Changing a nanobody against an ArsR family regulator

The target is a bacterial DNA-binding transcriptional regulator of the ArsR family.

Target sequence: MSAEKYKDSAAVFRAFSDVKRIHIIGMLRRGERCACEILAELEISQPTLSHHMKILCDSGIVLPRKEGKWTHYSISPEGVRHAGNLLKELTDKDA

Starting nanobody, numbered sequentially along the chain: EVQLVESGGGLVQAGGSLRLSCVASGISISGKTMAWYRQPPGNERDWVATITLVMTHYADSVKGRFTVSRDNAKNTLYLQMNSLEPEDTATYYCWDEDRDIWGQGTLVTVSS

Every structure and binding outcome here comes from computation, not from measurement.

Problem: Is T to R at position 52, in the binder's CDR2, likely to strengthen binding?

Solution: No, it probably weakens it greatly. T52 rests against the target's D58, and with arginine the complex can no longer be modelled reliably. Arginine could pair with an aspartate in principle, but there may be no room for it here. The starting design remains the current lead.

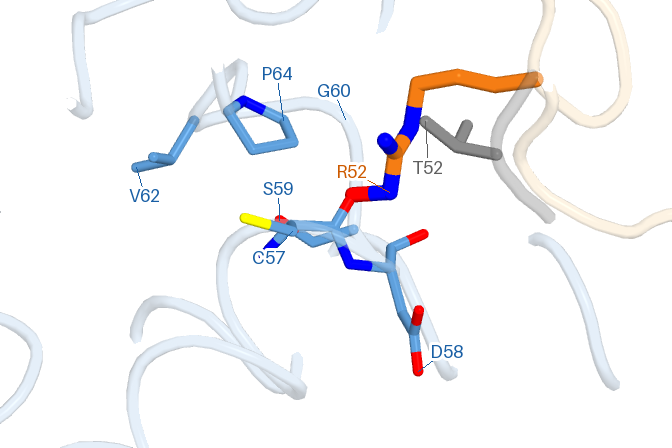
T to R at binder position 52 near target C57, D58 and P64, with the old side chain gray, the new one orange and target residues blue. Dashes in these pictures mark polar contacts in a single prediction; the text follows the consensus of the predictions, so the two can differ.

Problem: Would you expect T to R at position 33, in CDR1, to destabilise the complex?

Solution: Yes, it is likely destabilised severely. T33 hydrogen bonds to the target's D58 and C57 and lies against P64. The variant has no dependable placement, which suggests that a long, charged side chain cannot replace this small polar one.

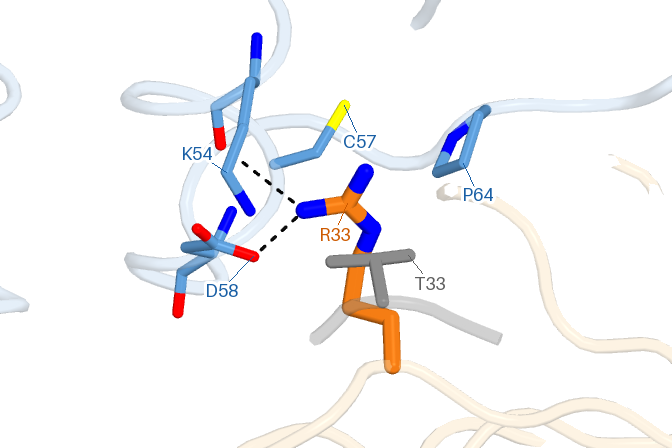
T to R at binder position 33, with target K54, C57, D58 and P64.

Problem: Is D to E at position 100, in CDR3, a gain, a loss or neutral for predicted binding?

Solution: A predicted loss. Glutamate keeps the salt bridge to the target's K66 but gives up aspartate's close packing against it. The binder's T33 also loses backbone hydrogen bonds with target C57 and D58. The charge is unchanged, so the extra length may be the trouble.

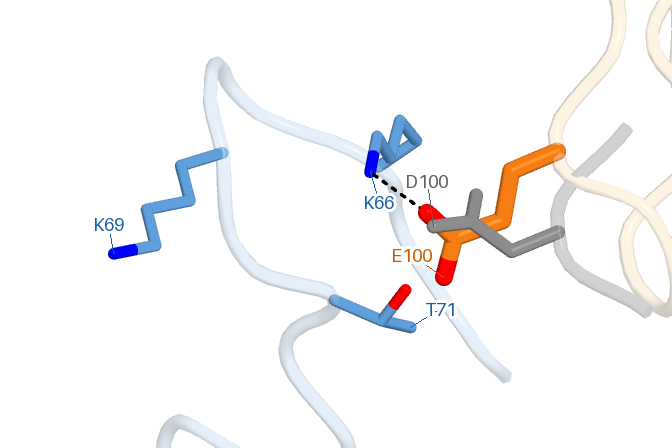
D to E at binder position 100, with target K66, K69 and T71.

Problem: Relative to the current lead, would M to G at position 55, in CDR2, be expected to raise or lower binding?

Solution: Lower it sharply, most likely. M55 lies across the target's G60, E78 and G79, where the glycines let a side chain come close to the helix and loop backbone. Glycine removes that cover and probably loosens CDR2, and no trustworthy complex emerges.

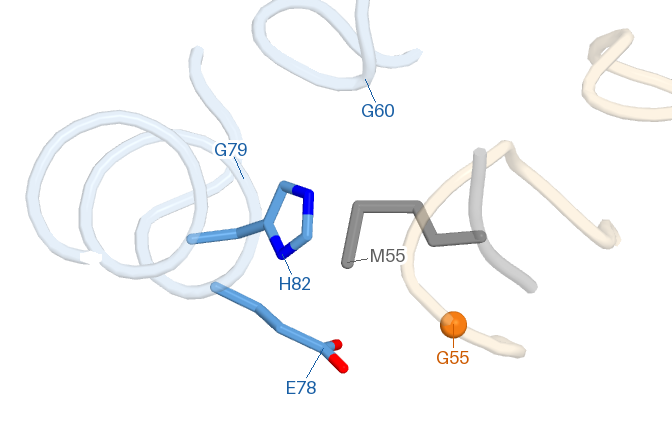
M to G at binder position 55, with target G60, E78, G79 and H82.

Problem: Does K to E at position 32, in CDR1, improve predicted binding?

Solution: No, it is predicted to be roughly neutral. K32 only grazes the target's K54 and D58, and E32 only grazes K54, so reversing the charge seems to matter little. The binder's T33 loses the same hydrogen bonds as in the E100 variant, so their loss need not be costly. The lead keeps K32.

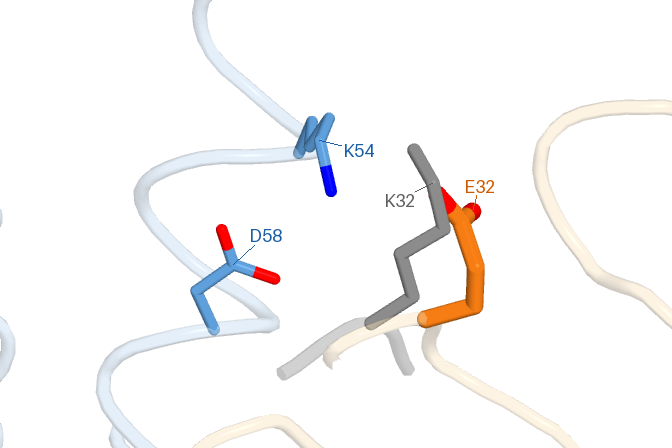
K to E at binder position 32, with target K54 and D58.

Problem: Gain, loss or no change from G to F at position 31, in CDR1, with L to E at position 53, in CDR2?

Solution: A computed loss. Position 31 hardly reaches the target's D58 with either residue. Position 53 moves from target D8 to A11 and D58, gaining a backbone hydrogen bond but bringing its negative charge close to D58. Repulsion is a plausible cause, though losing a flexible glycine could also contribute.

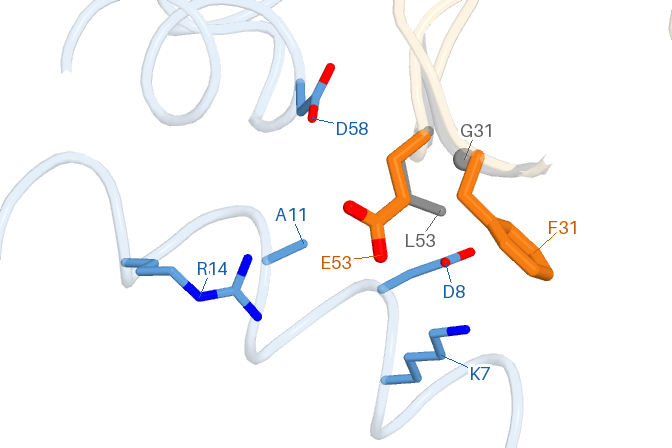
L to E at binder position 53 and G to F at 31, with target D8, A11, R14 and D58.

Problem: Are T to M at position 52 and V to N at position 54, both in CDR2, likely to strengthen binding?

Solution: No, they probably weaken it greatly, and the resulting arrangement is uncertain. Methionine adds bulk where T52 meets the target's D58. Asparagine puts a polar amide where V54 nestles against target D8, V12 and H82. Either change could be responsible.

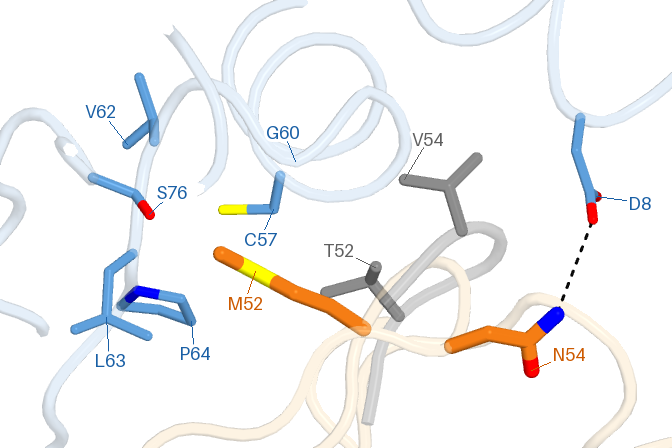
T to M at binder position 52 and V to N at 54, with target D8, C57, G60 and L63.

Problem: Would you expect L to E at position 53 with H to M at position 57, both in CDR2, to destabilise the complex?

Solution: Yes, it is likely destabilised badly, with no reliable model of the bound state. In the lead, L53 touches the target's D8 and the H57 ring rests on target L63. The variant again brings an acid to an acidic patch and also removes the ring, and the two effects cannot be separated.

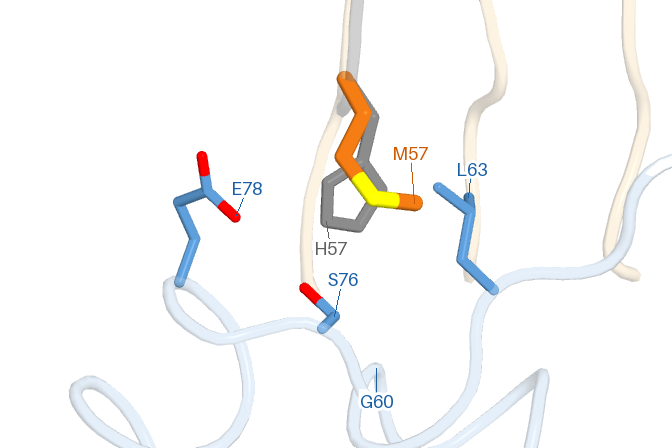
H to M at binder position 57, with the variant laid onto the earlier design's pose beside target G60, L63, S76 and E78.

Problem: How would you label D to P at position 100, in CDR3: gain, loss or neutral?

Solution: Loss, by prediction. Proline has no charge to offer the target's K66, so the salt bridge disappears and only a faint contact remains. Its rigid ring may also constrain the loop.

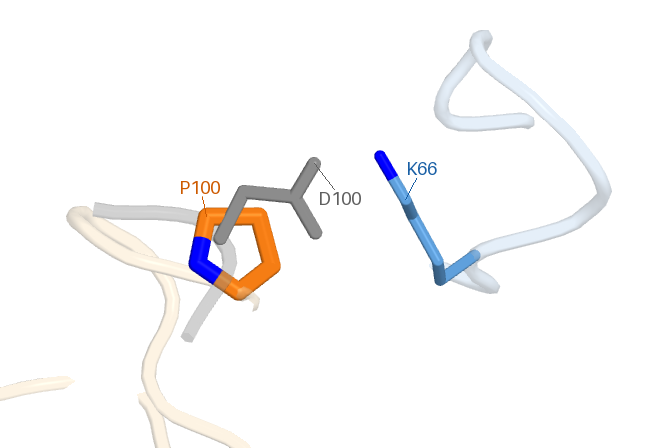
D to P at binder position 100 near target K66, with the old binder laid onto the new pose.

Problem: Would L to M at position 53, in CDR2, be expected to raise or lower binding?

Solution: Raise it, most likely. Methionine trades leucine's contact with the target's D8 for A11 and D58, and its backbone hydrogen bonds to that of D58. The binder's M55 also reaches target H82, though its W47 leaves target L63. Glutamate made the same contacts from position 53, so methionine's advantage may be making them without a negative charge. This variant becomes the current lead.

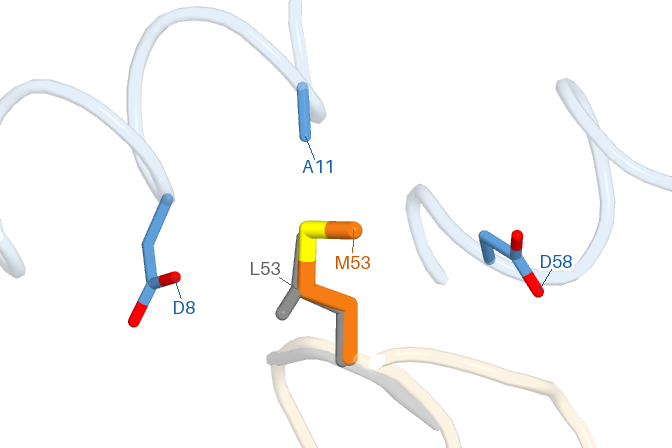
L to M at binder position 53, with target D8, A11 and D58.

Problem: Does D to N at position 100, in CDR3, improve modelled binding?

Solution: No, predicted binding gets worse. Asparagine is nearly the same shape as aspartate but is neutral, and the salt bridge to the target's K66 becomes an ordinary hydrogen bond. Together with the glutamate and proline results, this suggests that both charge and short reach matter. D100 stays.

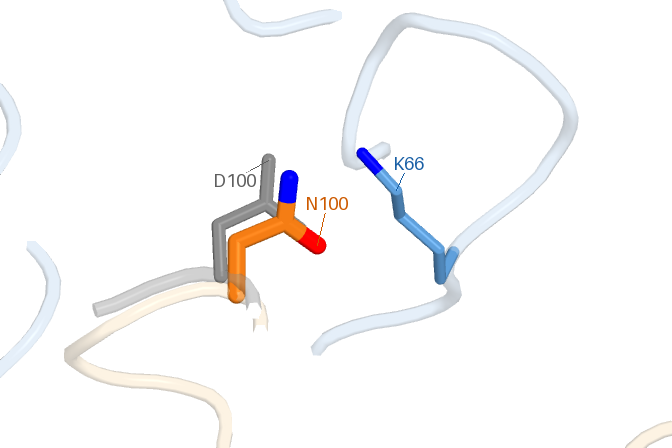
D to N at binder position 100, with target K66.

Problem: Gain, loss or no change from T to S at position 52, in CDR2?

Solution: Essentially no change is predicted. Serine keeps the hydroxyl and still sits against the target's D58, although the binder's M55 slips off target H82. Threonine's methyl group appears dispensable as long as the residue stays small. The lead keeps T52.

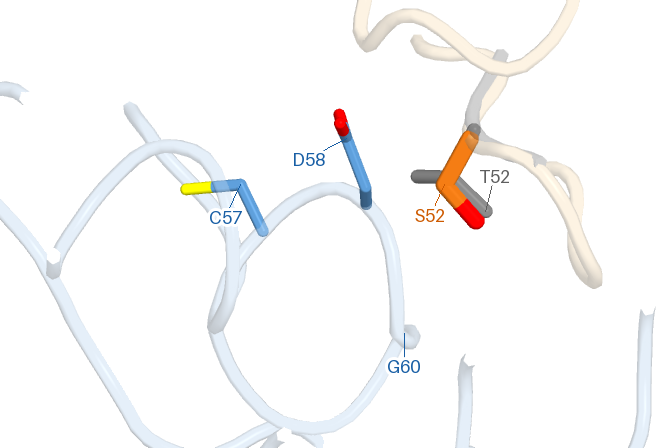
T to S at binder position 52, with target C57, D58 and G60.

Problem: Is W to L at position 95, in CDR3, likely to strengthen binding?

Solution: No, it is probably neutral. Tryptophan covers the target's P64, K66 and T71, while leucine reaches only K66. Elsewhere, the binder's W47, T52 and V54 gain contacts as its T33 loses some. A smaller hydrophobic residue seems adequate, perhaps because the interface resettles, but W95 is retained.

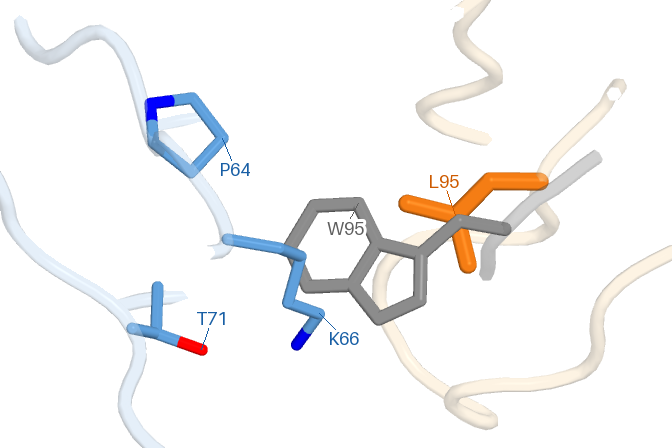
W to L at binder position 95, with target P64, K66 and T71.

Problem: Would you expect M to H at position 53, in CDR2, to destabilise the complex?

Solution: Yes, it is likely destabilised. Histidine keeps methionine's contacts with the target's A11 and D58 and even adds a hydrogen bond to D8, while the binder's M55 loses target G60. These contacts do not readily explain the decline, though a rigid polar ring may fit less comfortably than a flexible chain.

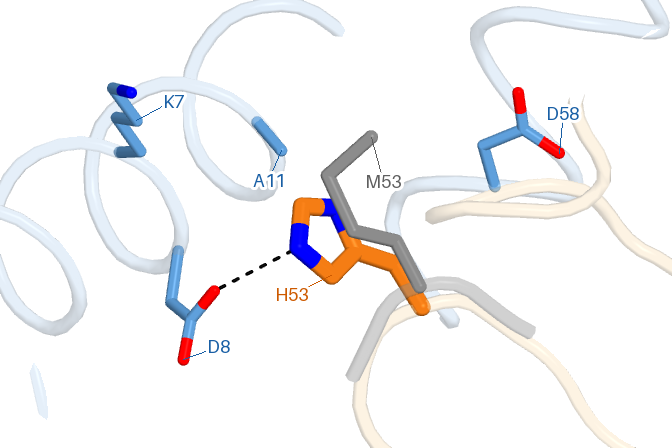
M to H at binder position 53, with target K7, D8, A11 and D58.

Problem: Is W to T at position 95 with E to F at position 97, both in CDR3, a gain, a loss or neutral?

Solution: A large predicted loss. Threonine gives up tryptophan's contacts and scarcely reaches the target's K66. Phenylalanine spreads over target P64, R65, K66 and T71, but lacks the hydrogen bond E97 makes to target Y73. The cost could come from the small residue at 95, the missing bond, or both.

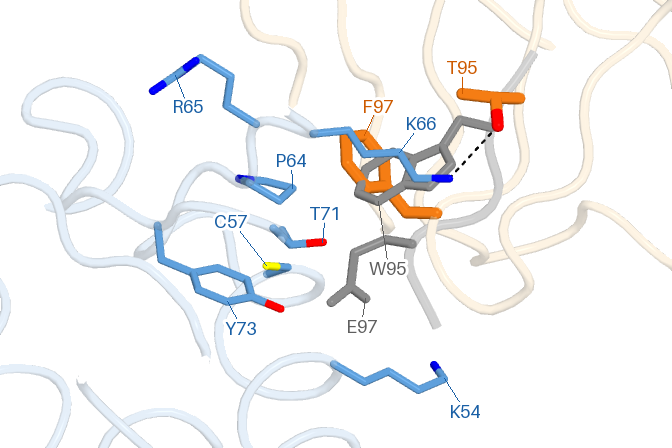
E to F at binder position 97 and W to T at 95, with target P64, R65, K66, T71 and Y73.

Problem: Would T to I at position 33, in CDR1, with W to G at position 95, in CDR3, be predicted to raise or lower binding?

Solution: Lower it steeply, most likely, and the binder cannot be placed with any certainty. Isoleucine lacks the hydroxyl that T33 offers the target's D58, and glycine removes the ring covering target P64, K66 and T71. Both residues border P64, so the variant may undermine that patch from either side.

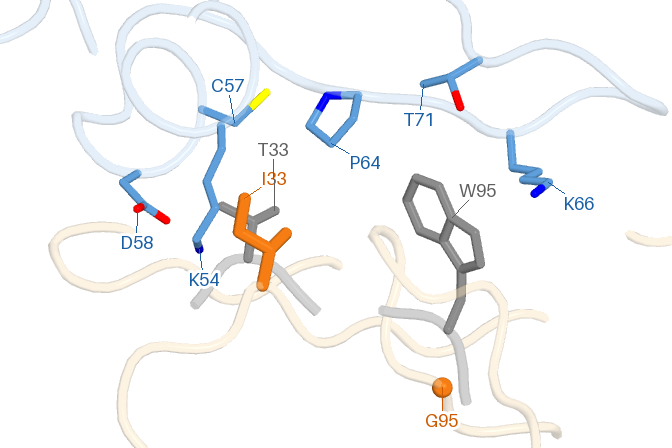
T to I at binder position 33 and W to G at 95, with target C57, D58, P64 and K66.

Problem: Does E to Y at position 97, in CDR3, improve computed binding?

Solution: Yes, according to the prediction. Tyrosine keeps the contact with the target's P64 and the hydrogen bond to Y73, and now also presses against Y73 and K54. It probably helps by adding a broad ring while keeping a polar tip. Nearby, the binder's T52 gains a hydrogen bond to the target's D58 backbone as its T33 lets go of C57. This variant is now the current lead.

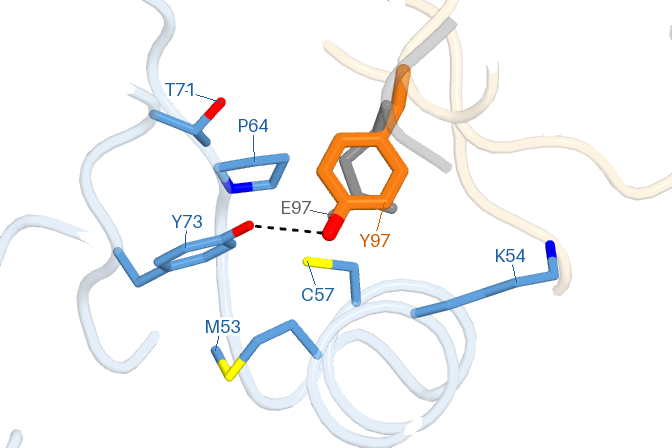
E to Y at binder position 97, with target K54, C57, P64 and Y73.

Problem: Gain, loss or no change from Y to E at position 97 with D to T at position 98, both in CDR3?

Solution: A large computed loss. Back as glutamate, position 97 holds only the target's P64, losing K54 and Y73. Threonine drops the salt bridge from D98 to target K54 and just brushes that lysine. Undoing the tyrosine probably explains part of the fall, and the missing charge may add to it.

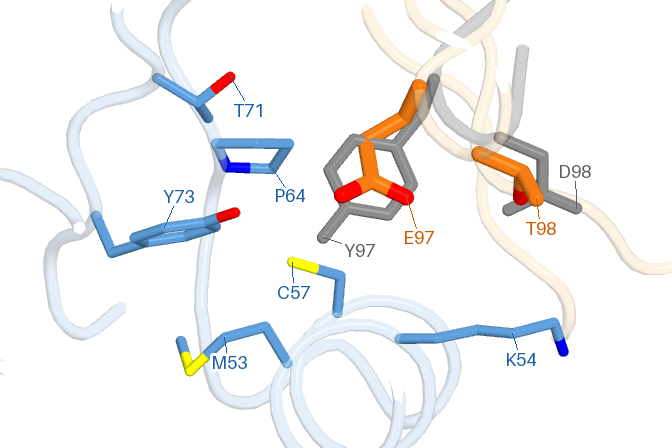
Y to E at binder position 97 and D to T at 98, with target K54, C57, P64 and Y73.

Problem: Are K to E at position 32, in CDR1, and H to F at position 57, in CDR2, likely to strengthen binding?

Solution: Yes, likely. K32 has no lasting contact, whereas E32 forms a salt bridge with the target's K54 despite lying near D58. The binder's D98 loses its own bridge to that lysine. Phenylalanine gives up histidine's hydrogen bond to target S76 but extends the packing from G60 and L63 to S76 and E78. E32 alone was neutral earlier, which points toward F57, but the background and contacts differ, so the credit stays with the pair. Both are carried forward.

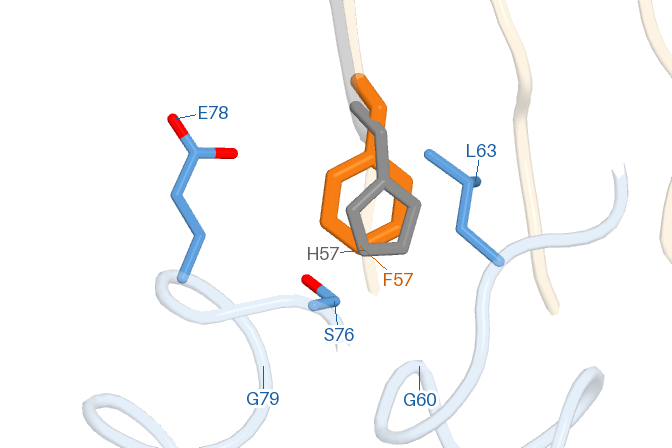
H to F at binder position 57, with target G60, L63, S76, E78 and G79.

This last variant is the best overall, with a confidently modelled interface and a predicted standing far above the start. It carries E32, M53, F57 and Y97.

Final sequence: EVQLVESGGGLVQAGGSLRLSCVASGISISGETMAWYRQPPGNERDWVATITMVMTFYADSVKGRFTVSRDNAKNTLYLQMNSLEPEDTATYYCWDYDRDIWGQGTLVTVSS

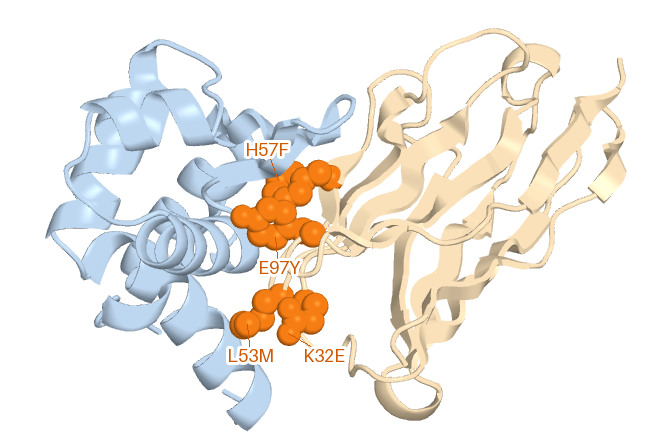
The whole final complex, with the target pale blue, the binder pale orange and the side chains that differ from the start as orange spheres.

Around the target's D58, the predictions favor small hydroxyl-bearing residues: threonine at binder position 33 and threonine or serine at 52. Flexible, uncharged methionine does best of those tried at 53. Over the target's V12, G60, L63 and G79, they favor the hydrophobic cover of the binder's V54, M55 and F57.

Along the target's strands, they favor tyrosine at binder position 97, for both packing and a hydrogen bond to Y73, and tryptophan or leucine at 95. The target's lysines suit acidic partners: aspartate at 100 for K66, and probably an acid at 32 or 98 for K54.

The predictions argue against arginine at binder positions 33 and 52, glycine at 55, histidine at 53, and lengthening or neutralising D100. An acid at 53 and very small residues at 95 also look risky, though these appear only alongside other changes.